The target is 6-carboxy-5,6,7,8-tetrahydropterin synthase from Acidobacteriota.

Target sequence: MSTVYFCRSVQFRAVHHYRLPELTLAENRRRFGPAAEPHEHLWTLTLWLTGPMEPGTGMIVDLVQVDEILEAEVVARFHNQHLNRVDPFFESHQPSTETLALYFAERLVPRFAPVRLARLRIAETDDLFAEWYA

Starting minibinder sequence: LIIEIKRGNTADIYIQYYGDISAKDEQKFMQLFAKRFLKEVEEKGFENLTDEEIEEIAEKTLREVEPKLPKKGKWVDIDMAFDFDQ

Structure prediction before any mutation:
Amino acid sequence: MSTVYFCRSVQFRAVHHYRLPELTLAENRRRFGPAAEPHEHLWTLTLWLTGPMEPGTGMIVDLVQVDEILEAEVVARFHNQHLNRVDPFFESHQPSTETLALYFAERLVPRFAPVRLARLRIAETDDLFAEWYA
Amino acid sequence: LIIEIKRGNTADIYIQYYGDISAKDEQKFMQLFAKRFLKEVEEKGFENLTDEEIEEIAEKTLREVEPKLPKKGKWVDIDMAFDFDQ
Repeated sequence: MSTVYFCRSVQFRAVHHYRLPELTLAENRRRFGPAAEPHEHLWTLTLWLTGPMEPGTGMIVDLVQVDEILEAEVVARFHNQHLNRVDPFFESHQPSTETLALYFAERLVPRFAPVRLARLRIAETDDLFAEWYA
Repeated sequence: LIIEIKRGNTADIYIQYYGDISAKDEQKFMQLFAKRFLKEVEEKGFENLTDEEIEEIAEKTLREVEPKLPKKGKWVDIDMAFDFDQ
């Protein structure tokens, strides 16, 4: 049986940095290099969405609703923001690509039900990204 | 209509066209294309479908969803992945 995924992406510009609170500034700079300092990326979030295949009507995915959810939950909240300060979650979690992938997946999965969020990618550059799989 | 097909563990199909299609019509295009493409895959096997044949399916689907050329339109990007059962 074949599965069809509808893919949707949004982009937002945001600042982040990497610092472990138990380390000094010098130790953080040694460990993370330039990433220890605030720096900006054009982030790309990509979703792979699938719903049940209906005879005659095909898969039911409301793309308007998907785009509205992405605008509300991702773009409106994070564009032009500092990720380390945008949500209490990041007070205890570094906003790495892996952490961001988990953060967004946890919050977006219930928003799309009954459409299944099967895969999520968050990229800080074309070559630096993390993926989450359901 | 521009189509890009990546053949790997999934079939990644990117389609770009110029049209005046509402979000509802965009969804209709995706559903109808997916249905027709999967029918051809079932009948012929994905390995036996050429890029040109897949493009023809997309062009036929577009003509049915948007039969008239728009006076004012926009570029529409369609991105789908097909995971064939192994």

All structures and binding effects described here were computed, and none was measured.

Carrying L38A/D85P in the first round, the binder was predicted to attach to the target far less firmly than the starting design. Leu38, in the binder's first helix, had grazed the target's Ser2 and Val4, while Asp85, in the tail loop, had rested against target Met1 and hydrogen-bonded to its backbone. The variant could not be placed reliably, and neither replacement could be blamed alone. The starting sequence remained the working design.

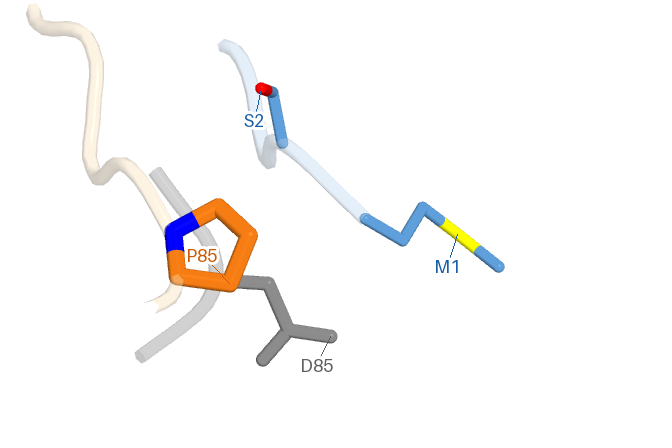
D85P beside target Met1 and Ser2, with the old side chain in gray, the new one in orange and target residues in blue. Each close-up shows one of several predicted models, with close polar atoms joined by dashes; the text follows the consensus of the predictions, so the two can differ.

The Q27H/D85L variant's predicted binding fell far short of the working design's. Gln27, in the first helix, had hydrogen-bonded to the backbone of target Val61 and Leu63 and leaned on Leu63. A histidine ring may not reproduce the reach of that flexible amide, but the complex was too uncertain to tell, and the tail had changed as well.

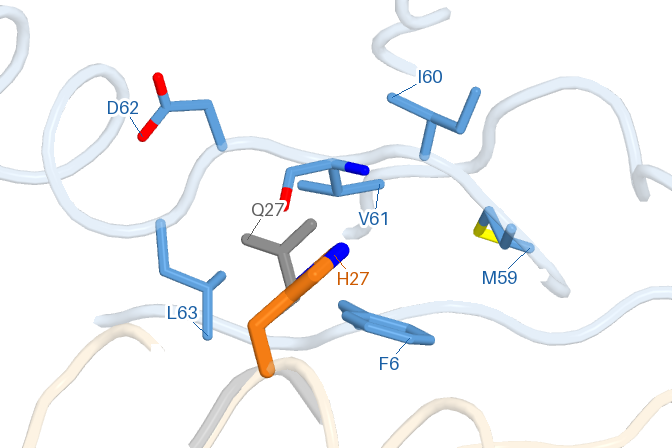
Q27H laid onto the earlier pose, near target Val61, Asp62 and Leu63.

A81Q/F82P greatly weakened predicted binding. Both positions lay in the binder's third strand, where Ala81 paired backbone to backbone with target Tyr5 and Phe82 sat against target Val4. No dependable binding mode emerged. Proline lacks an amide hydrogen and distorts strands, making it a plausible cause, though the larger glutamine could also have contributed.

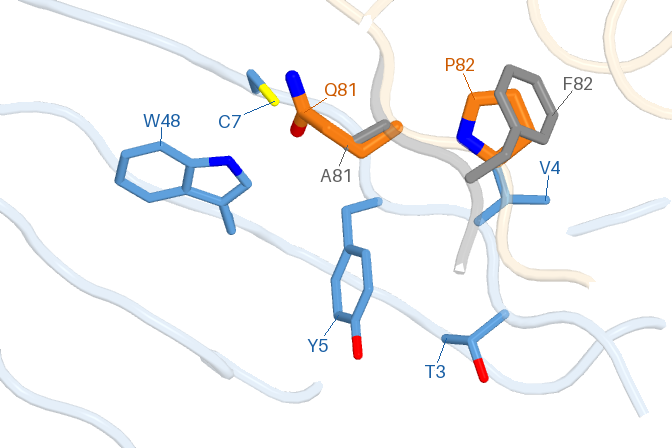
A81Q/F82P laid onto the earlier pose, near target Val4, Tyr5 and Cys7.

When D83Y/D85V was modelled, it came out far behind the working design. Asp83 had extended the strand pairing through a backbone hydrogen bond with target Thr3, close to where Asp85 met target Met1. Two small acidic side chains became more hydrophobic ones, but without a trustworthy complex the contacts could not explain the loss.

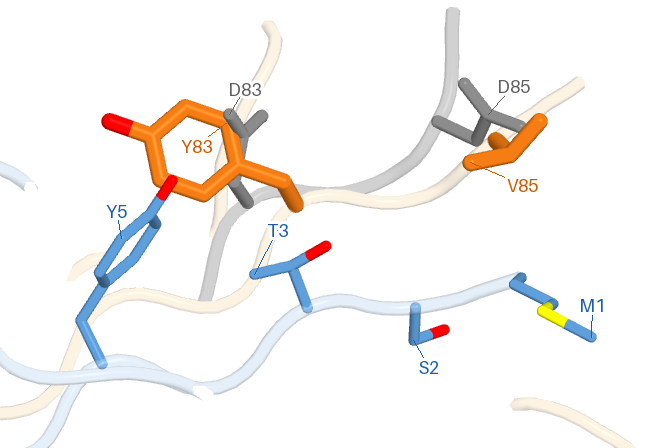
D83Y/D85V beside target Met1, Ser2, Thr3 and Tyr5.

Relative to the working design, L38V/F84I was expected to bind much worse. Leu38 and the tail residue Phe84 had both only brushed target Ser2, with Leu38 also just reaching Val4, yet the variant found no clear position on the target. These smaller, beta-branched side chains may have disturbed the binder's own packing.

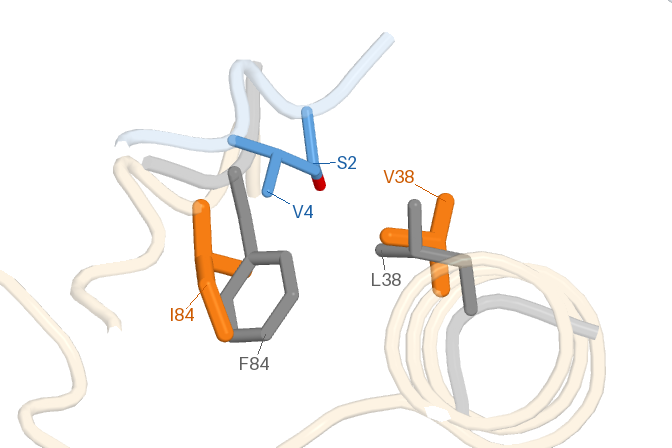
L38V/F84I beside target Ser2 and Val4.

Binding was next computed for D77E, and the result was approximate parity with the working design. This third-strand residue made only marginal contact with target Arg8, whether it was aspartate or glutamate. The extra methylene preserved the charge without establishing a salt bridge, and the replacement was not kept.

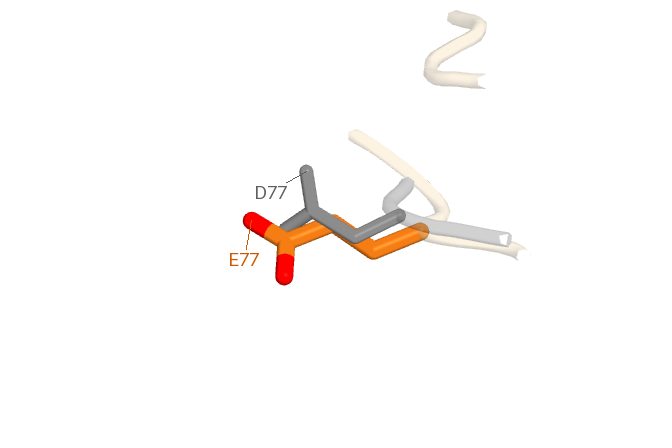
D77E, with no target residue close enough to be drawn.

Carrying D85G, the binder was predicted to attach about as firmly as before. Glycine gave up the hydrogen bond to target Met1 and retained only a faint contact with it. The aspartate therefore seemed dispensable, which suggested that losing it did not by itself explain the earlier setbacks. The working design was unchanged.

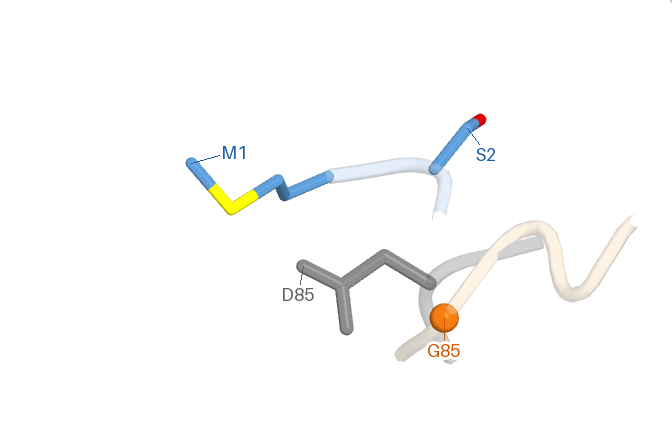
D85G beside target Met1 and Ser2.

The L38W/D83S variant heavily underperformed the working design in predicted binding. A bulky indole replaced the leucine near target Ser2 and Val4, and a short hydroxyl side chain replaced the aspartate opposite target Thr3. The model could not settle on a complex. Leu38 had now been altered in several large losses, though always alongside another replacement.

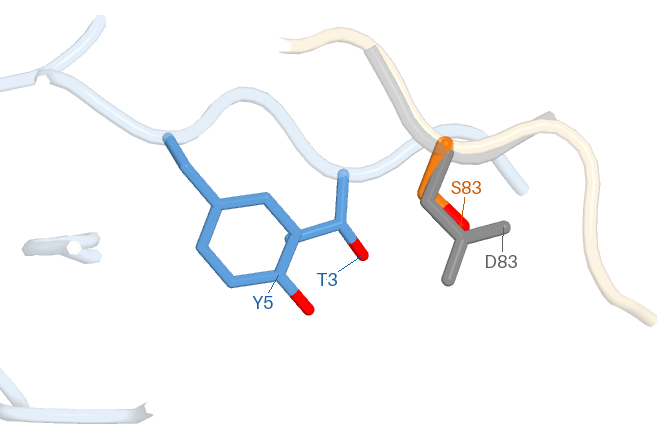
D83S laid onto the earlier pose, near target Thr3 and Tyr5.

Q31M/F84L had essentially no effect on predicted binding. In the first helix, Met31 lost the glutamine's hydrogen bond to the backbone of target Met59 but lay against Phe6, Gly58 and Met59. Leu84 skimmed target Ser2 as phenylalanine had, and binder Gln27 gained contact with target Asp62. Broader nonpolar contact may have offset the missing bond. Neither replacement was retained.

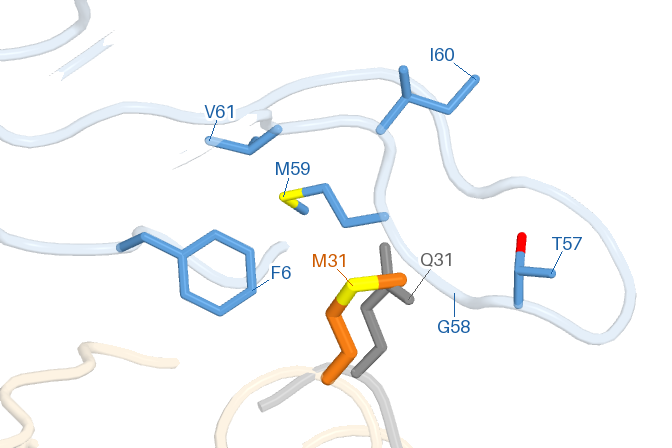
Q31M near target Phe6, Gly58 and Met59.

When Q27N/K35R was modelled, it came out roughly level with the working design and was set aside. The shorter Asn27 still hydrogen-bonded to the backbone of target Leu63, but lost the bond to Val61 and the packing against Leu63. Helix position 35 had no lasting target contact with either side chain, while binder Met80 picked up target Val4. A shorter amide thus appeared sufficient at position 27, at least in this pairing.

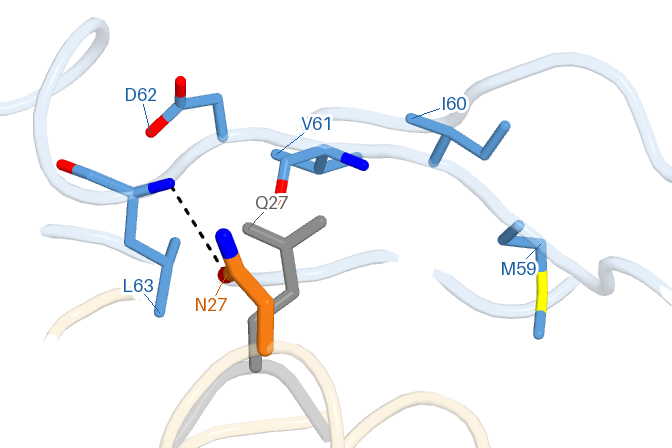
Q27N near target Val61, Asp62 and Leu63.

Relative to the working design, D83E/D85P was expected to bind better. Glu83 preserved the backbone pairing with target Thr3 and now both hydrogen-bonded to Tyr5 and lay against it, presumably thanks to its greater length. Pro85 gave up the hydrogen bond to target Met1 but nestled against Met1 and Ser2. The gain could not be divided between them, and both entered the working design. Since proline was acceptable here, L38A became the likelier cause of the first round's loss.

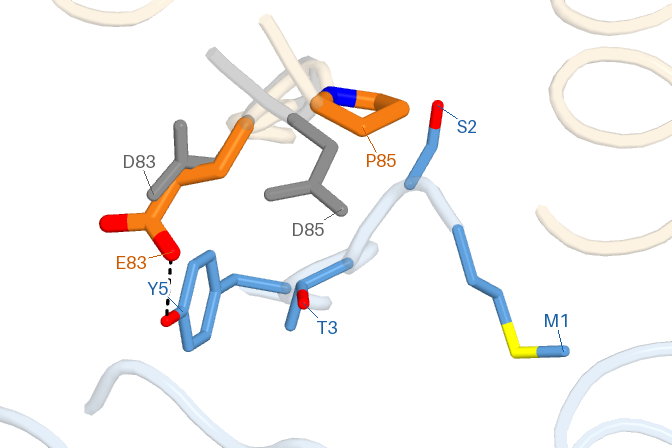
D83E/D85P beside target Met1, Ser2, Thr3 and Tyr5.

Binding was then computed for E26N/M30L, and the result was a large loss relative to the new working design. In the first helix, Glu26 had formed a salt bridge with target Arg8, and Met30 had rested on target Phe6. Asparagine removed the charge, and branched leucine might have fitted the aromatic ring less well than flexible methionine. Either could have mattered, as no credible complex was obtained.

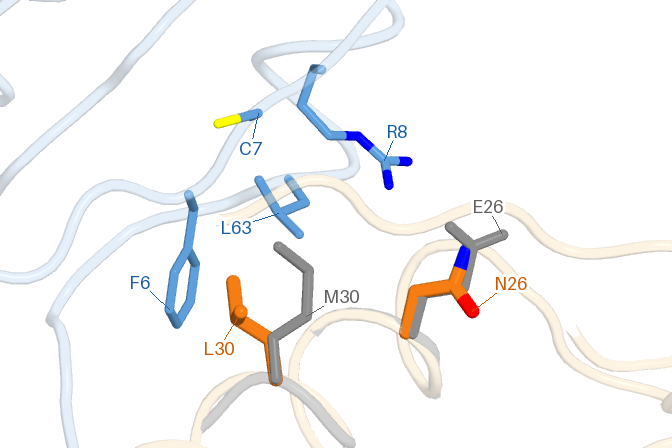
E26N/M30L laid onto the earlier pose, near target Phe6, Arg8 and Leu63.

Carrying A23V, the binder was predicted to attach more firmly. Ala23, in the first helix, had contacted only Val64 of the target helix, whereas valine reached both Leu63 and Val64. Its two additional methyl groups probably covered this hydrophobic patch more fully. Val23 joined Glu83 and Pro85 in the working design.

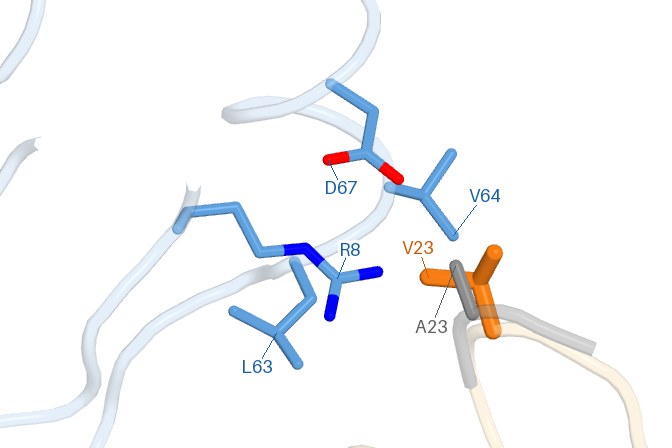
A23V near target Leu63, Val64 and Asp67.

The E26W variant's predicted binding lagged far behind the working design's. Tryptophan surrendered the salt bridge with target Arg8 and scarcely reached Leu63. Elsewhere, binder Val23 lost target Leu63, and binder Gln31 lost a contact it had by then made with target Phe6. Binder Asp77 took up a salt bridge with Arg8, and binder Met30 and Ile78 gained target Leu63 and Phe6 respectively, but these did not compensate. Together with the Asn26 variant, this suggested that the acid was needed at position 26 specifically.

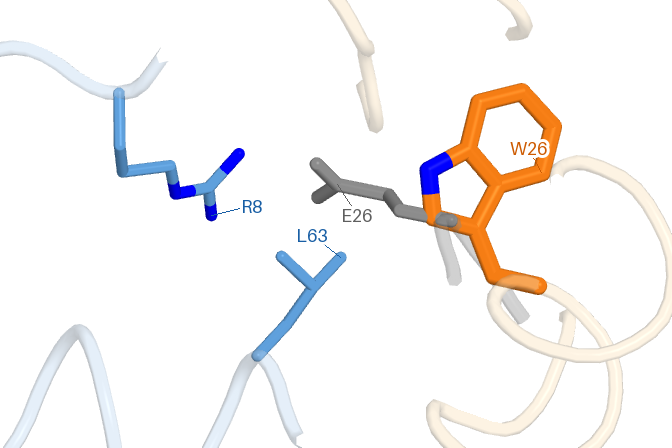
E26W beside target Arg8 and Leu63.

A34N sharply weakened predicted binding. In the working design, Ala34 of the first helix made only glancing contact with target Val4, yet the asparagine variant could not be positioned with confidence. A larger polar group may have been hard to accommodate facing a nonpolar neighbour, and asparagine is also less suited to helices than alanine.

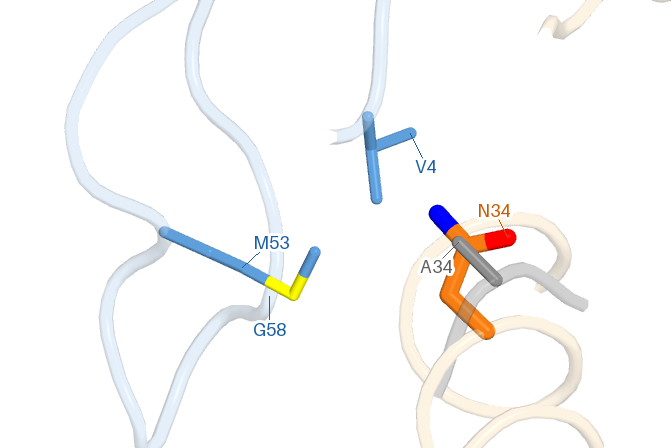
A34N near target Val4, Met53 and Gly58.

When L38F was modelled, it came out far behind the working design. Leu38 by then sat against target Ser2, and phenylalanine extended that contact to Thr3 and Val4, so lost contacts did not explain the result. With alanine, valine and tryptophan also appearing only in much poorer variants, the site seemed to need leucine's particular size and shape, although only phenylalanine was tried alone.

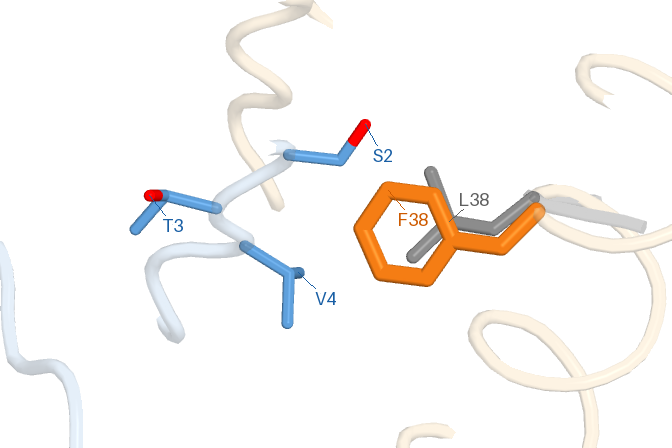
L38F beside target Ser2, Thr3 and Val4.

Relative to the working design, V23P was expected to bind worse. Proline kept the contact with target Val64 but lost Leu63, returning to the pattern seen with alanine. That supported the inference that valine's advantage came from reaching both residues, and Val23 stayed.

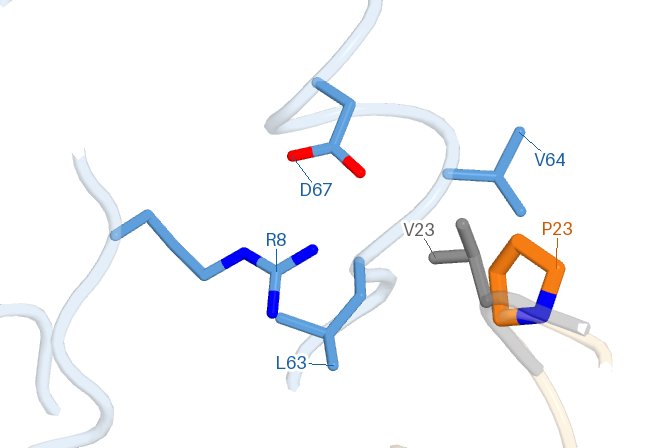
V23P near target Leu63, Val64 and Asp67.

For M80Y, the computed binding showed a large loss relative to the working design. Met80, in the third strand, had lain against target Phe6, whereas tyrosine contacted Val4 instead. Binder Val23, Gln31 and Leu38 also lost their contacts with target Leu63, Phe6 and Ser2 respectively, while only binder Glu26 gained one, with Leu63. The rigid ring probably did not fit the methionine's space and displaced the neighbouring helix. The replacement was dropped.

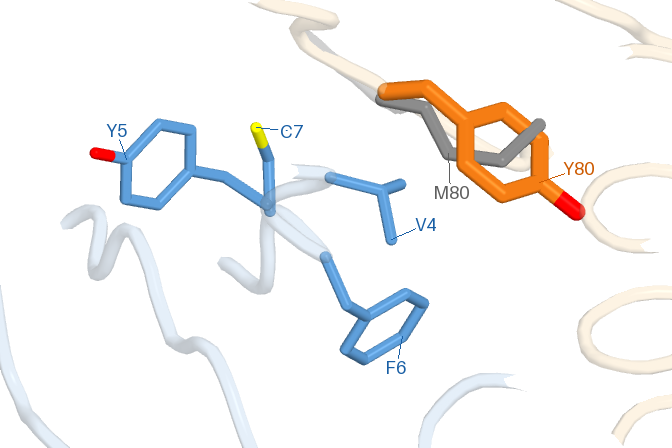
M80Y beside target Val4, Tyr5, Phe6 and Cys7.

The best design overall carried A23V/D83E/D85P. It was predicted to bind far better than the starting design, with a confidently modelled interface.

Final sequence: LIIEIKRGNTADIYIQYYGDISVKDEQKFMQLFAKRFLKEVEEKGFENLTDEEIEEIAEKTLREVEPKLPKKGKWVDIDMAFEFPQ

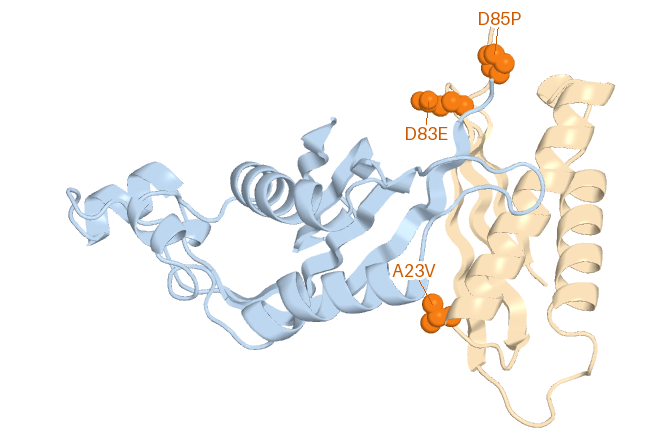
The whole final complex, with the target in pale blue, the binder in pale orange and the A23V/D83E/D85P side chains as orange spheres.

Against this target, the predictions favored a binder that paired a strand with the target's N-terminal strand and laid a helix alongside. Binder Asp79, Ala81 and Glu83 made backbone hydrogen bonds with target Cys7, Tyr5 and Thr3 respectively. Between them, flexible Met80 covered target Phe6 and aromatic Phe82 covered Val4. At the end of this stretch, the favored combination was a glutamate at 83, long enough to engage target Tyr5, with a proline at 85 against target Met1 and Ser2.

Along the binder's helix, the predictions favored valine at 23 to span target Leu63 and Val64, glutamate at 26 for target Arg8, and an amide at 27 for the target backbone around Leu63. They also supported keeping Met30 against target Phe6, a small nonpolar residue at 34 and leucine at 38. Position 31 accepted glutamine or methionine beside target Met59, and conservative replacements at 35, 77 and 84 appeared in variants with little predicted change.

The predictions argued against removing the charge at 26, introducing aromatic bulk at 38 or 80, and placing asparagine at 34 or proline at 23, and less directly against proline within the paired strand. Light contact did not make a position safe to alter, and additional contacts did not always bring better predicted binding.